The target is a hydrophobin from Mycena.

Target sequence: MFNSKALLASTLAALVSFTVASPAKPSPDAGTTVTACTGSFGTGCLPVSVSFGVCTNLNDALSGEVTSVNVPDGLICTFFEGFGCSDAHISLQQGTYDFRFTNPFFDKQAHSLNCSPQ

Starting nanobody, numbered sequentially rather than by an antibody scheme: QVQLQESGGGLVQAGGSLRLSCAASGRTDSLFAMGWFRQAPGKEREFVTAISWSGGRTNYADSVKGRFTISRDNAKNTAYLQMNSLKPEDTAVYYCAGFPGTSYAAGEENLYWGQGTQVTVSS

The two are predicted to dock like this:
């Protein structure tokens, strides 16, 4: 009595399906640091910790005092005149901005921000 | 290009008043705002004030707020700076600035500049 059926699993040529993953949307609690300065570049700079998609009020040293900012690569940040991301705003892509030259109506006006990946 | 011409600078006593004008010519339709900067000897050029082309938005440096008023006449492509209650600390060369559209290269080289007009406030 000799019915050993070794089923050799046929190795089908594996189609390696490369799914093109959409860029992952960051979680709401992911974040980074945005640099905000009270003067021209390099003057009065402080780090601002942000969580993506979450409004951050600027601390007392920066609130109503920001003249320049660096928005990290791959982000968009919206800066607001009001606390709690209220009132007039501007949205800035990655890069370095001196509001005196780029957005003169926002020089020393920001009180909060909200950042997200692009 | 845009050309800017300041006028109205001079010598004035502390507590006095002075009015600066800046006439814009050329491609003025490329501007979204006009404004004023100033530079005292040995100091960095500093923002004083700006007004939107529509006239609906202004901003003032804290050091001049309540004393200086910016206005404009779009029919004449001219911005005006009324300076009241002048202090010796206001002594500087005042530069008119024209703000073009948004730029990634965010420095004073992106602006149109006038030649400057001297304001001297004696005590």
């Amino acid at each position: 009595m000799f019915n050993s059926k070794a089923l050799l699993a046929s190795t089908l040529a594996a189609l390696v399906s490369f799914t093109v993953a959409s860029p992952a949307k960051p979680s709401p609690d992911a974040g980074t640091t945005v640099t905000a300065c009270t003067g021209s570049f390099g003057t009065g700079c402080l780090p601002v910790s942000v969580s993506f998609g979450v409004c951050t009020n600027l601390n007392d040293a920066l609130s109503g005092e920001v003249t320049s900012v660096n928005v990290p690569d791959g982000l968009i940040c919206t800066f607001f005149e009001g606390f709690g991301c209220s009132d007039a705003h501007i949205s800035l892509q990655q890069g370095t901005y001196d509001f005196r030259f780029t957005n003169p109506f926002f020089d020393k006006q920001a009180h909060s921000l909200n950042c997200s990946p692009q | 290009q845009v050309q800017l011409q300041e006028s109205g600078g001079g010598l004035v006593q502390a507590g006095g008043s002075l009015r600066l004008s800046c006439a814009a010519s050329g491609r003025t339709d490329s501007l979204f705002a006009m404004g004023w900067f100033r530079q005292a000897p040995g100091k960095e050029r500093e923002f004083v004030t700006a007004i939107s082309w529509s006239g609906g938005r202004t901003n003032y440096a804290d050091s001049v707020k309540g004393r200086f008023t910016i206005s404009r006449d779009n029919a004449k492509n001219t911005a005006y700076l009324q300076m009241n209650s002048l202090k010796p600390e206001d002594t500087a060369v005042y530069y008119c600035a024209g703000f073009p559209g948004t730029s990634y290269a965010a420095g004073e080289e992106n602006l149109y500049w006038g030649q400057g007009t001297q304001v001297t406030v004696s005590s």

All structures and binding outcomes here are computed predictions, not laboratory measurements.

## Trial 1

Does I51P+G107L+L111I give the target a stronger partner than the starting design? No, a far weaker one is predicted. In the starting binder, Leu111 packs against target Phe101, while Ile51 and Gly107 only graze the target. The variant has no reliable pose, so contacts cannot explain the loss, though proline may disturb the backbone at the base of CDR2. The starting design remains the current lead.

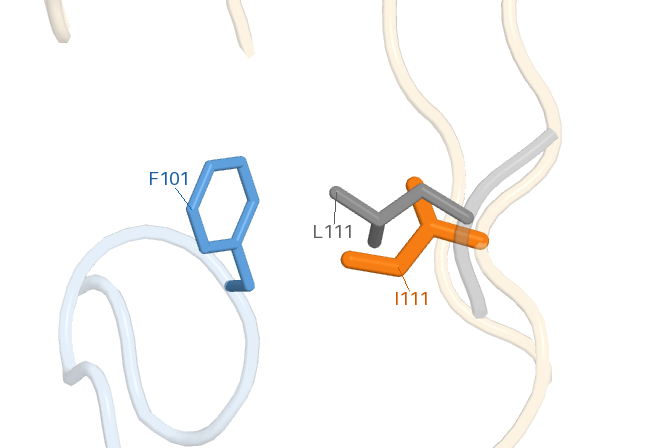
L111I beside target Phe101, with the variant laid onto the earlier pose, the old side chain gray, the new one orange and target residues blue. In every panel, a dashed line is a polar contact in that particular model; a bond that most other predictions lack is treated as absent in the text.

## Trial 2

Does S52D+E108V make the association less stable? No, it is predicted to become more stable. Binder Asp52 rests against target Phe105, as the serine did. Binder Glu108 lay against target Phe101, whereas valine makes no steady contact, and binder Phe32 trades target Pro104 for Asn103. Removing a charge from beside Phe101 may help, but the contacts offer no clear explanation. Both changes enter the current lead.

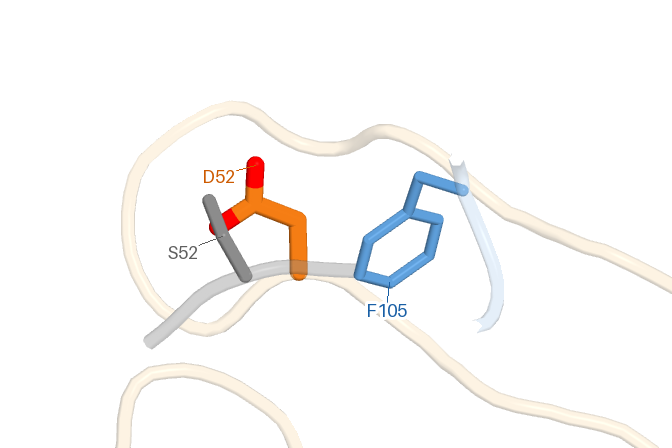
S52D beside target Phe105.

## Trial 3

Does binding go down after F32H+I51V+R57L+A105L? Yes, predicted binding falls sharply, and no dependable pose emerges. In the current lead, binder Phe32 and Arg57 both contact target Phe105, and the arginine also hydrogen-bonds to its backbone. Histidine is more polar than phenylalanine, and leucine's side chain cannot make that bond. Either could matter, as could the more peripheral changes at 51 and 105. None is kept.

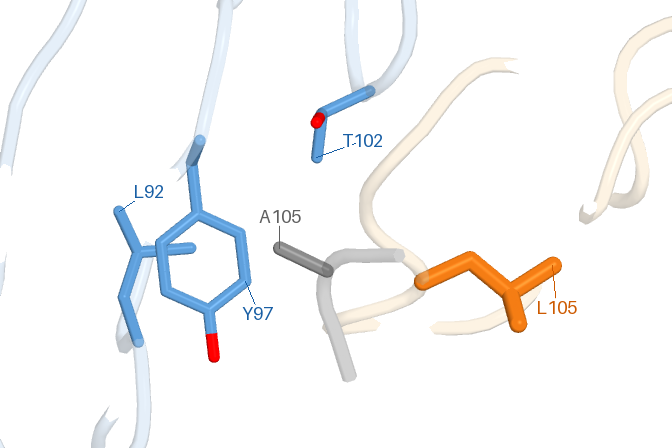
A105L near target Leu92, Tyr97 and Thr102, with the variant laid onto the earlier pose.

## Trial 4

Would ordering D52M+R57F+T58W+A106Q give a better binder? No, a much worse one is expected. Binder Asp52 and Arg57 sit against target Phe105, while Thr58 and Ala106 only brush the target. The variant cannot be placed reliably. Loading CDR2 with large hydrophobic groups may crowd the space around Phe105, but that is conjecture. The current lead stands.

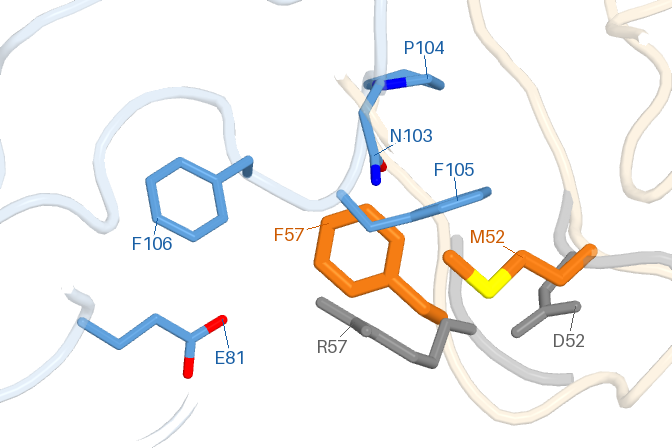
R57F and D52M near target Glu81 and Asn103 through Phe106, with the variant laid onto the earlier pose.

## Trial 5

Is the binder improved by D52S+R57F+F99L? It appears not; predicted binding worsens. The binder docks differently, with its Ser52 losing steady contact and its Phe57 packing on target Pro104 and Phe105 without arginine's hydrogen bond. In CDR3, Phe99 spanned target Phe101 and Pro104, whereas Leu99 meets Phe101 and Thr102. A flat ring may bridge the original pair better. The changes are dropped.

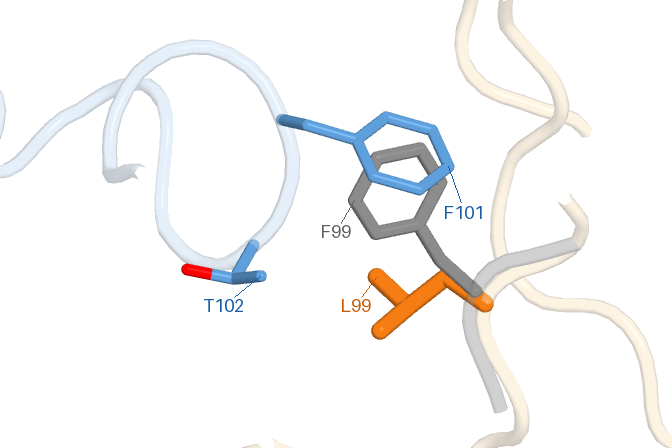
F99L near target Phe101 and Thr102, with the old binder laid onto the new pose.

## Trial 6

Does I51M+D52N+F99L give the target a stronger partner than the current lead? No, the prediction is a weaker one. In a different pose, binder Met51 has no steady contact, and Asn52 leaves target Phe105 to hydrogen-bond with Glu81. Binder Leu99 lands on Phe105, away from Phe101 and Pro104. Leucine at 99 has again accompanied a rearrangement, hinting that a ring there helps seat the binder. Nothing carries forward.

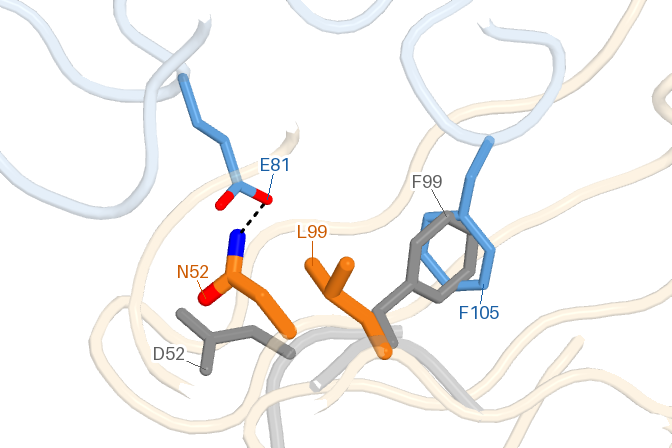
F99L and D52N with target Glu81 and Phe105, the old binder laid onto the new pose.

## Trial 7

Does R57K+F99Y+S103N make the association less stable? No, modelled stability rises. Binder Tyr99 keeps the packing on target Phe101 and Pro104 and adds a hydrogen bond to the backbone of Arg100. Binder Lys57 still touches target Phe105 but lacks arginine's bond, and position 103 has no steady contact before or after. Framework Trp113 also packs against Phe101. The tyrosine hydroxyl is a plausible source of the gain, though it is not tested alone. All three changes join the current lead.

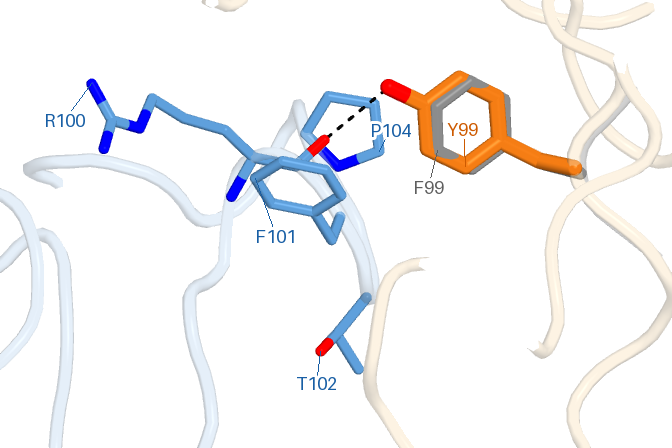
F99Y among target Arg100, Phe101, Thr102 and Pro104.

## Trial 8

Does binding go down after S30D+K57R+Y104I+A105D? No, it is predicted to go up. Binder Tyr104 packed on target Ile90 and Thr102; Ile104 instead uses its backbone to hydrogen-bond with target Asn103. Binder Asp105 and Gly107 now form backbone-to-backbone bonds with Ser91, in a target strand. The binder's own Asn103 bonds to the backbone of target Thr102, which Tyr99 now also touches. Binder Arg57 stays on target Phe105, and Asp30 makes no steady contact.

CDR3 seems to settle into a shape that pairs with the strand, perhaps outweighing the packing lost by binder Ala50 and Val108. This variant becomes the current lead.

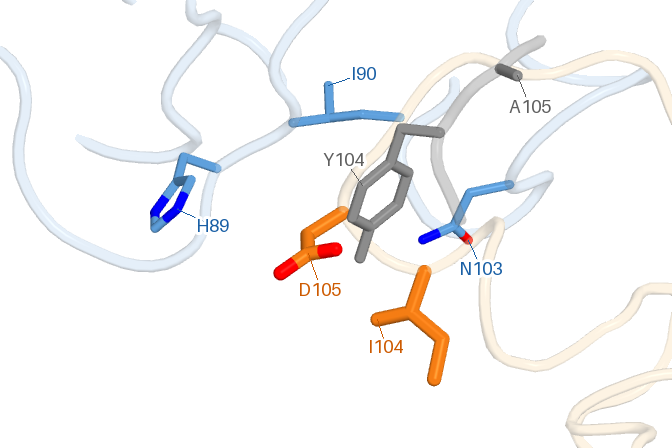
Y104I and A105D near target His89, Ile90 and Asn103, with the old binder laid onto the new pose.

## Trial 9

Would ordering D52L+Y99F give a better binder? No, the prediction is far worse, with no trustworthy pose. Phenylalanine at binder position 99 lacks the hydroxyl that reached the backbone of target Arg100, and leucine replaces the short, charged Asp52 beside target Phe105. Either loss could be responsible, and neither change is kept.

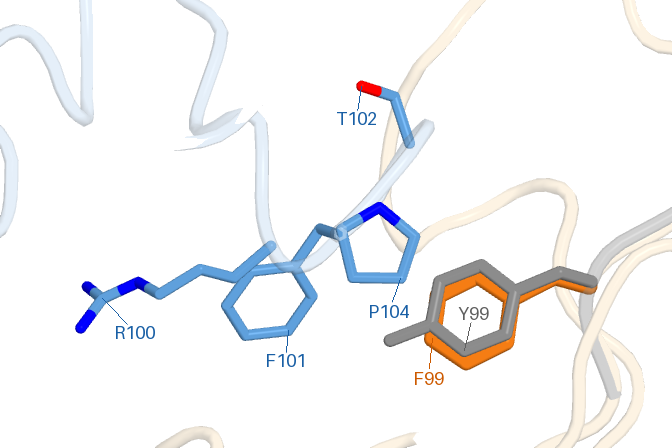
Y99F among target Arg100, Phe101, Thr102 and Pro104, with the variant laid onto the earlier pose.

## Trial 10

Is the binder improved by Y99E+N103L+I104Y+D105H? It appears not; computed binding worsens greatly. The pose changes, and binder Glu99 abandons target Phe101 and Pro104 for hydrogen bonds with Asn103 and the Phe105 backbone. Binder Leu103 pairs with the backbone of target Ser91 and Gln93, Tyr104 leans on Gln93, and His105 loses the Ser91 bond. These new contacts apparently cannot replace the old arrangement around an aromatic residue at 99. The current lead is unchanged.

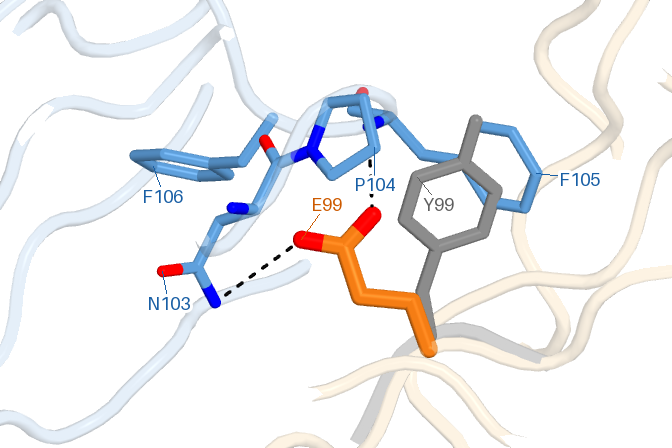
Y99E near target Asn103, Pro104, Phe105 and Phe106, with the old binder laid onto the new pose.

## Trial 11

Does Y99F+D105A+G107N give the target a stronger partner? No, a much weaker one is predicted. Binder Phe99 still packs on target Phe101 and Pro104 but has no bond to Arg100. Binder residues 105 and 107 both release target Ser91, and the hydrogen bonds from binder Asn59, Asn103 and Ile104 to target Asp107, Thr102 and Asn103 vanish. Binder Arg57 gains a salt bridge with target Glu81, which seemingly does not compensate. Side chains can govern backbone bonds by shaping a loop, and that may be happening here. The variant is set aside.

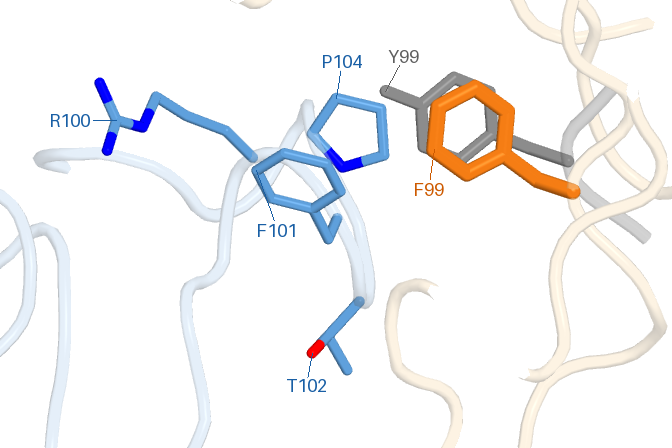
Y99F beside target Arg100, Phe101, Thr102 and Pro104.

## Trial 12

Does F32V+I51V+Y99F+D105N make the association less stable? Yes, far less stable in the prediction. Valine shrinks binder Phe32, which covered target Asn103 and Phe105, and trims the marginal Ile51. The other changes remove the Tyr99 hydroxyl and alter a binder residue paired with target Ser91. With no credible pose, their effects cannot be separated. The current lead stays.

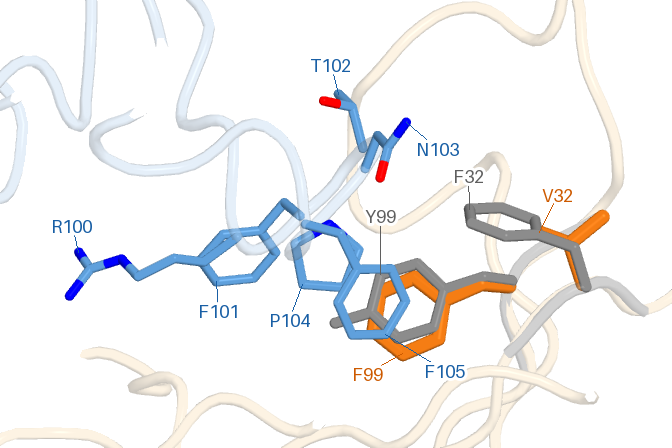
Y99F and F32V along target Arg100 through Phe105, with the variant laid onto the earlier pose.

## Trial 13

Does binding go down after Y99F+V108E? Yes, modelled binding drops steeply. Binder Phe99 loses the bond to target Arg100, and Glu108 lies against target Phe101, where valine only skimmed Thr102. The pose shifts, binder Asn59 and Asn103 lose their bonds to target Asp107 and Thr102, and the Arg57 salt bridge to target Glu81 returns. Both changes restore starting residues and reverse parts of earlier gains, so either may matter. Neither is retained.

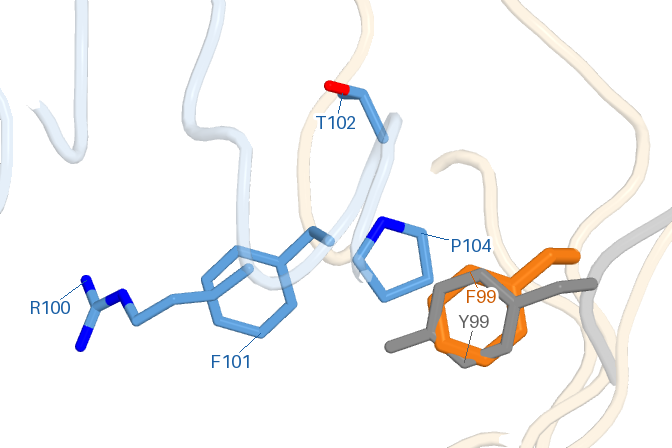
Y99F next to target Arg100, Phe101, Thr102 and Pro104.

## Trial 14

Would ordering D52W+L111H give a better binder? No, it is expected to be far worse. In a different pose, binder Trp52 leaves target Phe105 for Glu81, Ala88, Phe106 and Gln109, while His111 sits on Phe105 instead of Phe101. Tryptophan may be too large for the old site, and histidine may suit Phe101 less than nonpolar leucine does. Both are discarded.

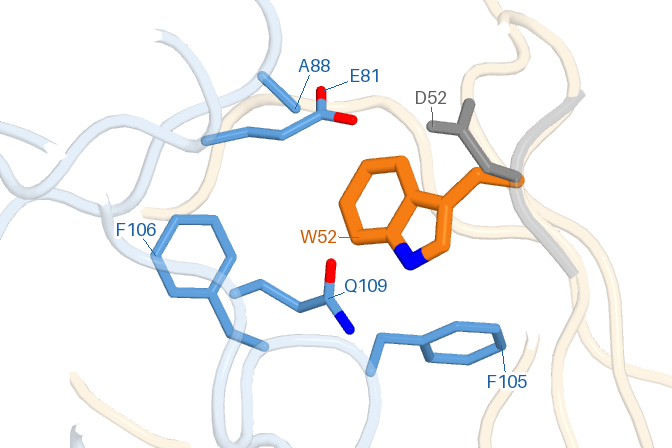
D52W among target Glu81, Ala88, Phe105, Phe106 and Gln109, with the old binder laid onto the new pose.

## Trial 15

Is the binder improved by F32Y+Y99F+I104Y+D105A? It appears not; predicted binding is much worse. As the pose shifts, binder Tyr32 keeps target Phe105 but loses Asn103, and Phe99 lacks the Arg100 bond. Binder Tyr104 and Ala105 make no steady contact, and Gly107 lets go of target Ser91. Losing the CDR3 hydrogen bonds is again a likely cause. The changes are not adopted.

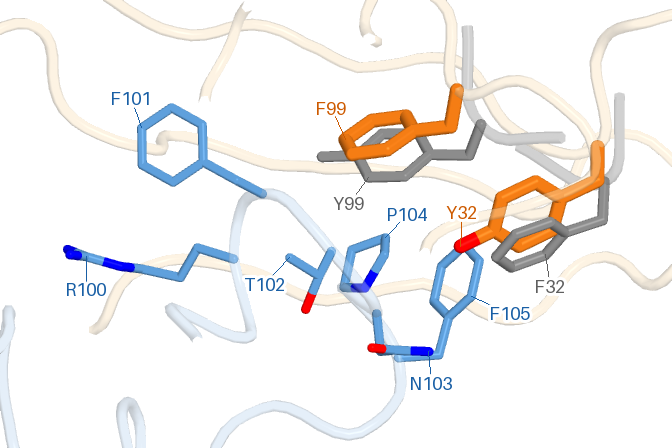
Y99F and F32Y along target Arg100 through Phe105.

## What the target wants

The best design comes from trial 8 and carries S30D+S52D+F99Y+S103N+Y104I+A105D+E108V. It is predicted to bind far better than the start, with a confidently modelled interface.

Final sequence: QVQLQESGGGLVQAGGSLRLSCAASGRTDDLFAMGWFRQAPGKEREFVTAIDWSGGRTNYADSVKGRFTISRDNAKNTAYLQMNSLKPEDTAVYYCAGYPGTNIDAGVENLYWGQGTQVTVSS

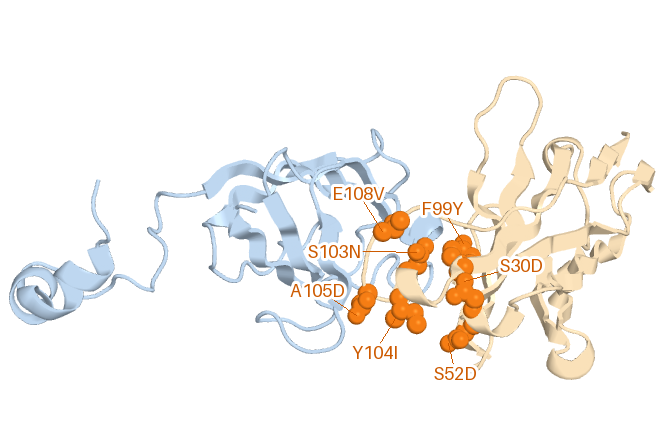
The final complex, with the target pale blue, the binder pale orange and side chains that differ from the start as orange spheres.

The predictions favor covering the target's exposed rings with mostly aromatic and nonpolar side chains. Binder Phe37, Leu111 and Trp113 surround target Phe101, with Glu109 alongside. Binder Phe47 and Ala50 meet target Pro104, while Phe32, Ala33, Asp52 and Arg57 enclose Phe105. Both arginine and lysine appear in improved designs at 57.

They also favor hydrogen bonds around that core. Tyrosine at binder position 99 combines ring packing with a bond to the target's Arg100 backbone. Every return to phenylalanine fares much worse, although always alongside other changes. Binder Asn59 bonds to target Pro104 and Asp107, and Asn103, Ile104, Asp105 and Gly107 fasten CDR3 to target Thr102, Asn103 and Ser91, largely through backbone atoms.

Since no change is tested alone, the cautions are inferences. The predictions disfavor large hydrophobic residues at binder positions 52 and 57, nonaromatic residues at 99, replacing Phe32 or Leu111, and CDR3 changes that undo the pairing with target Ser91, even when a salt bridge to target Glu81 appears in exchange.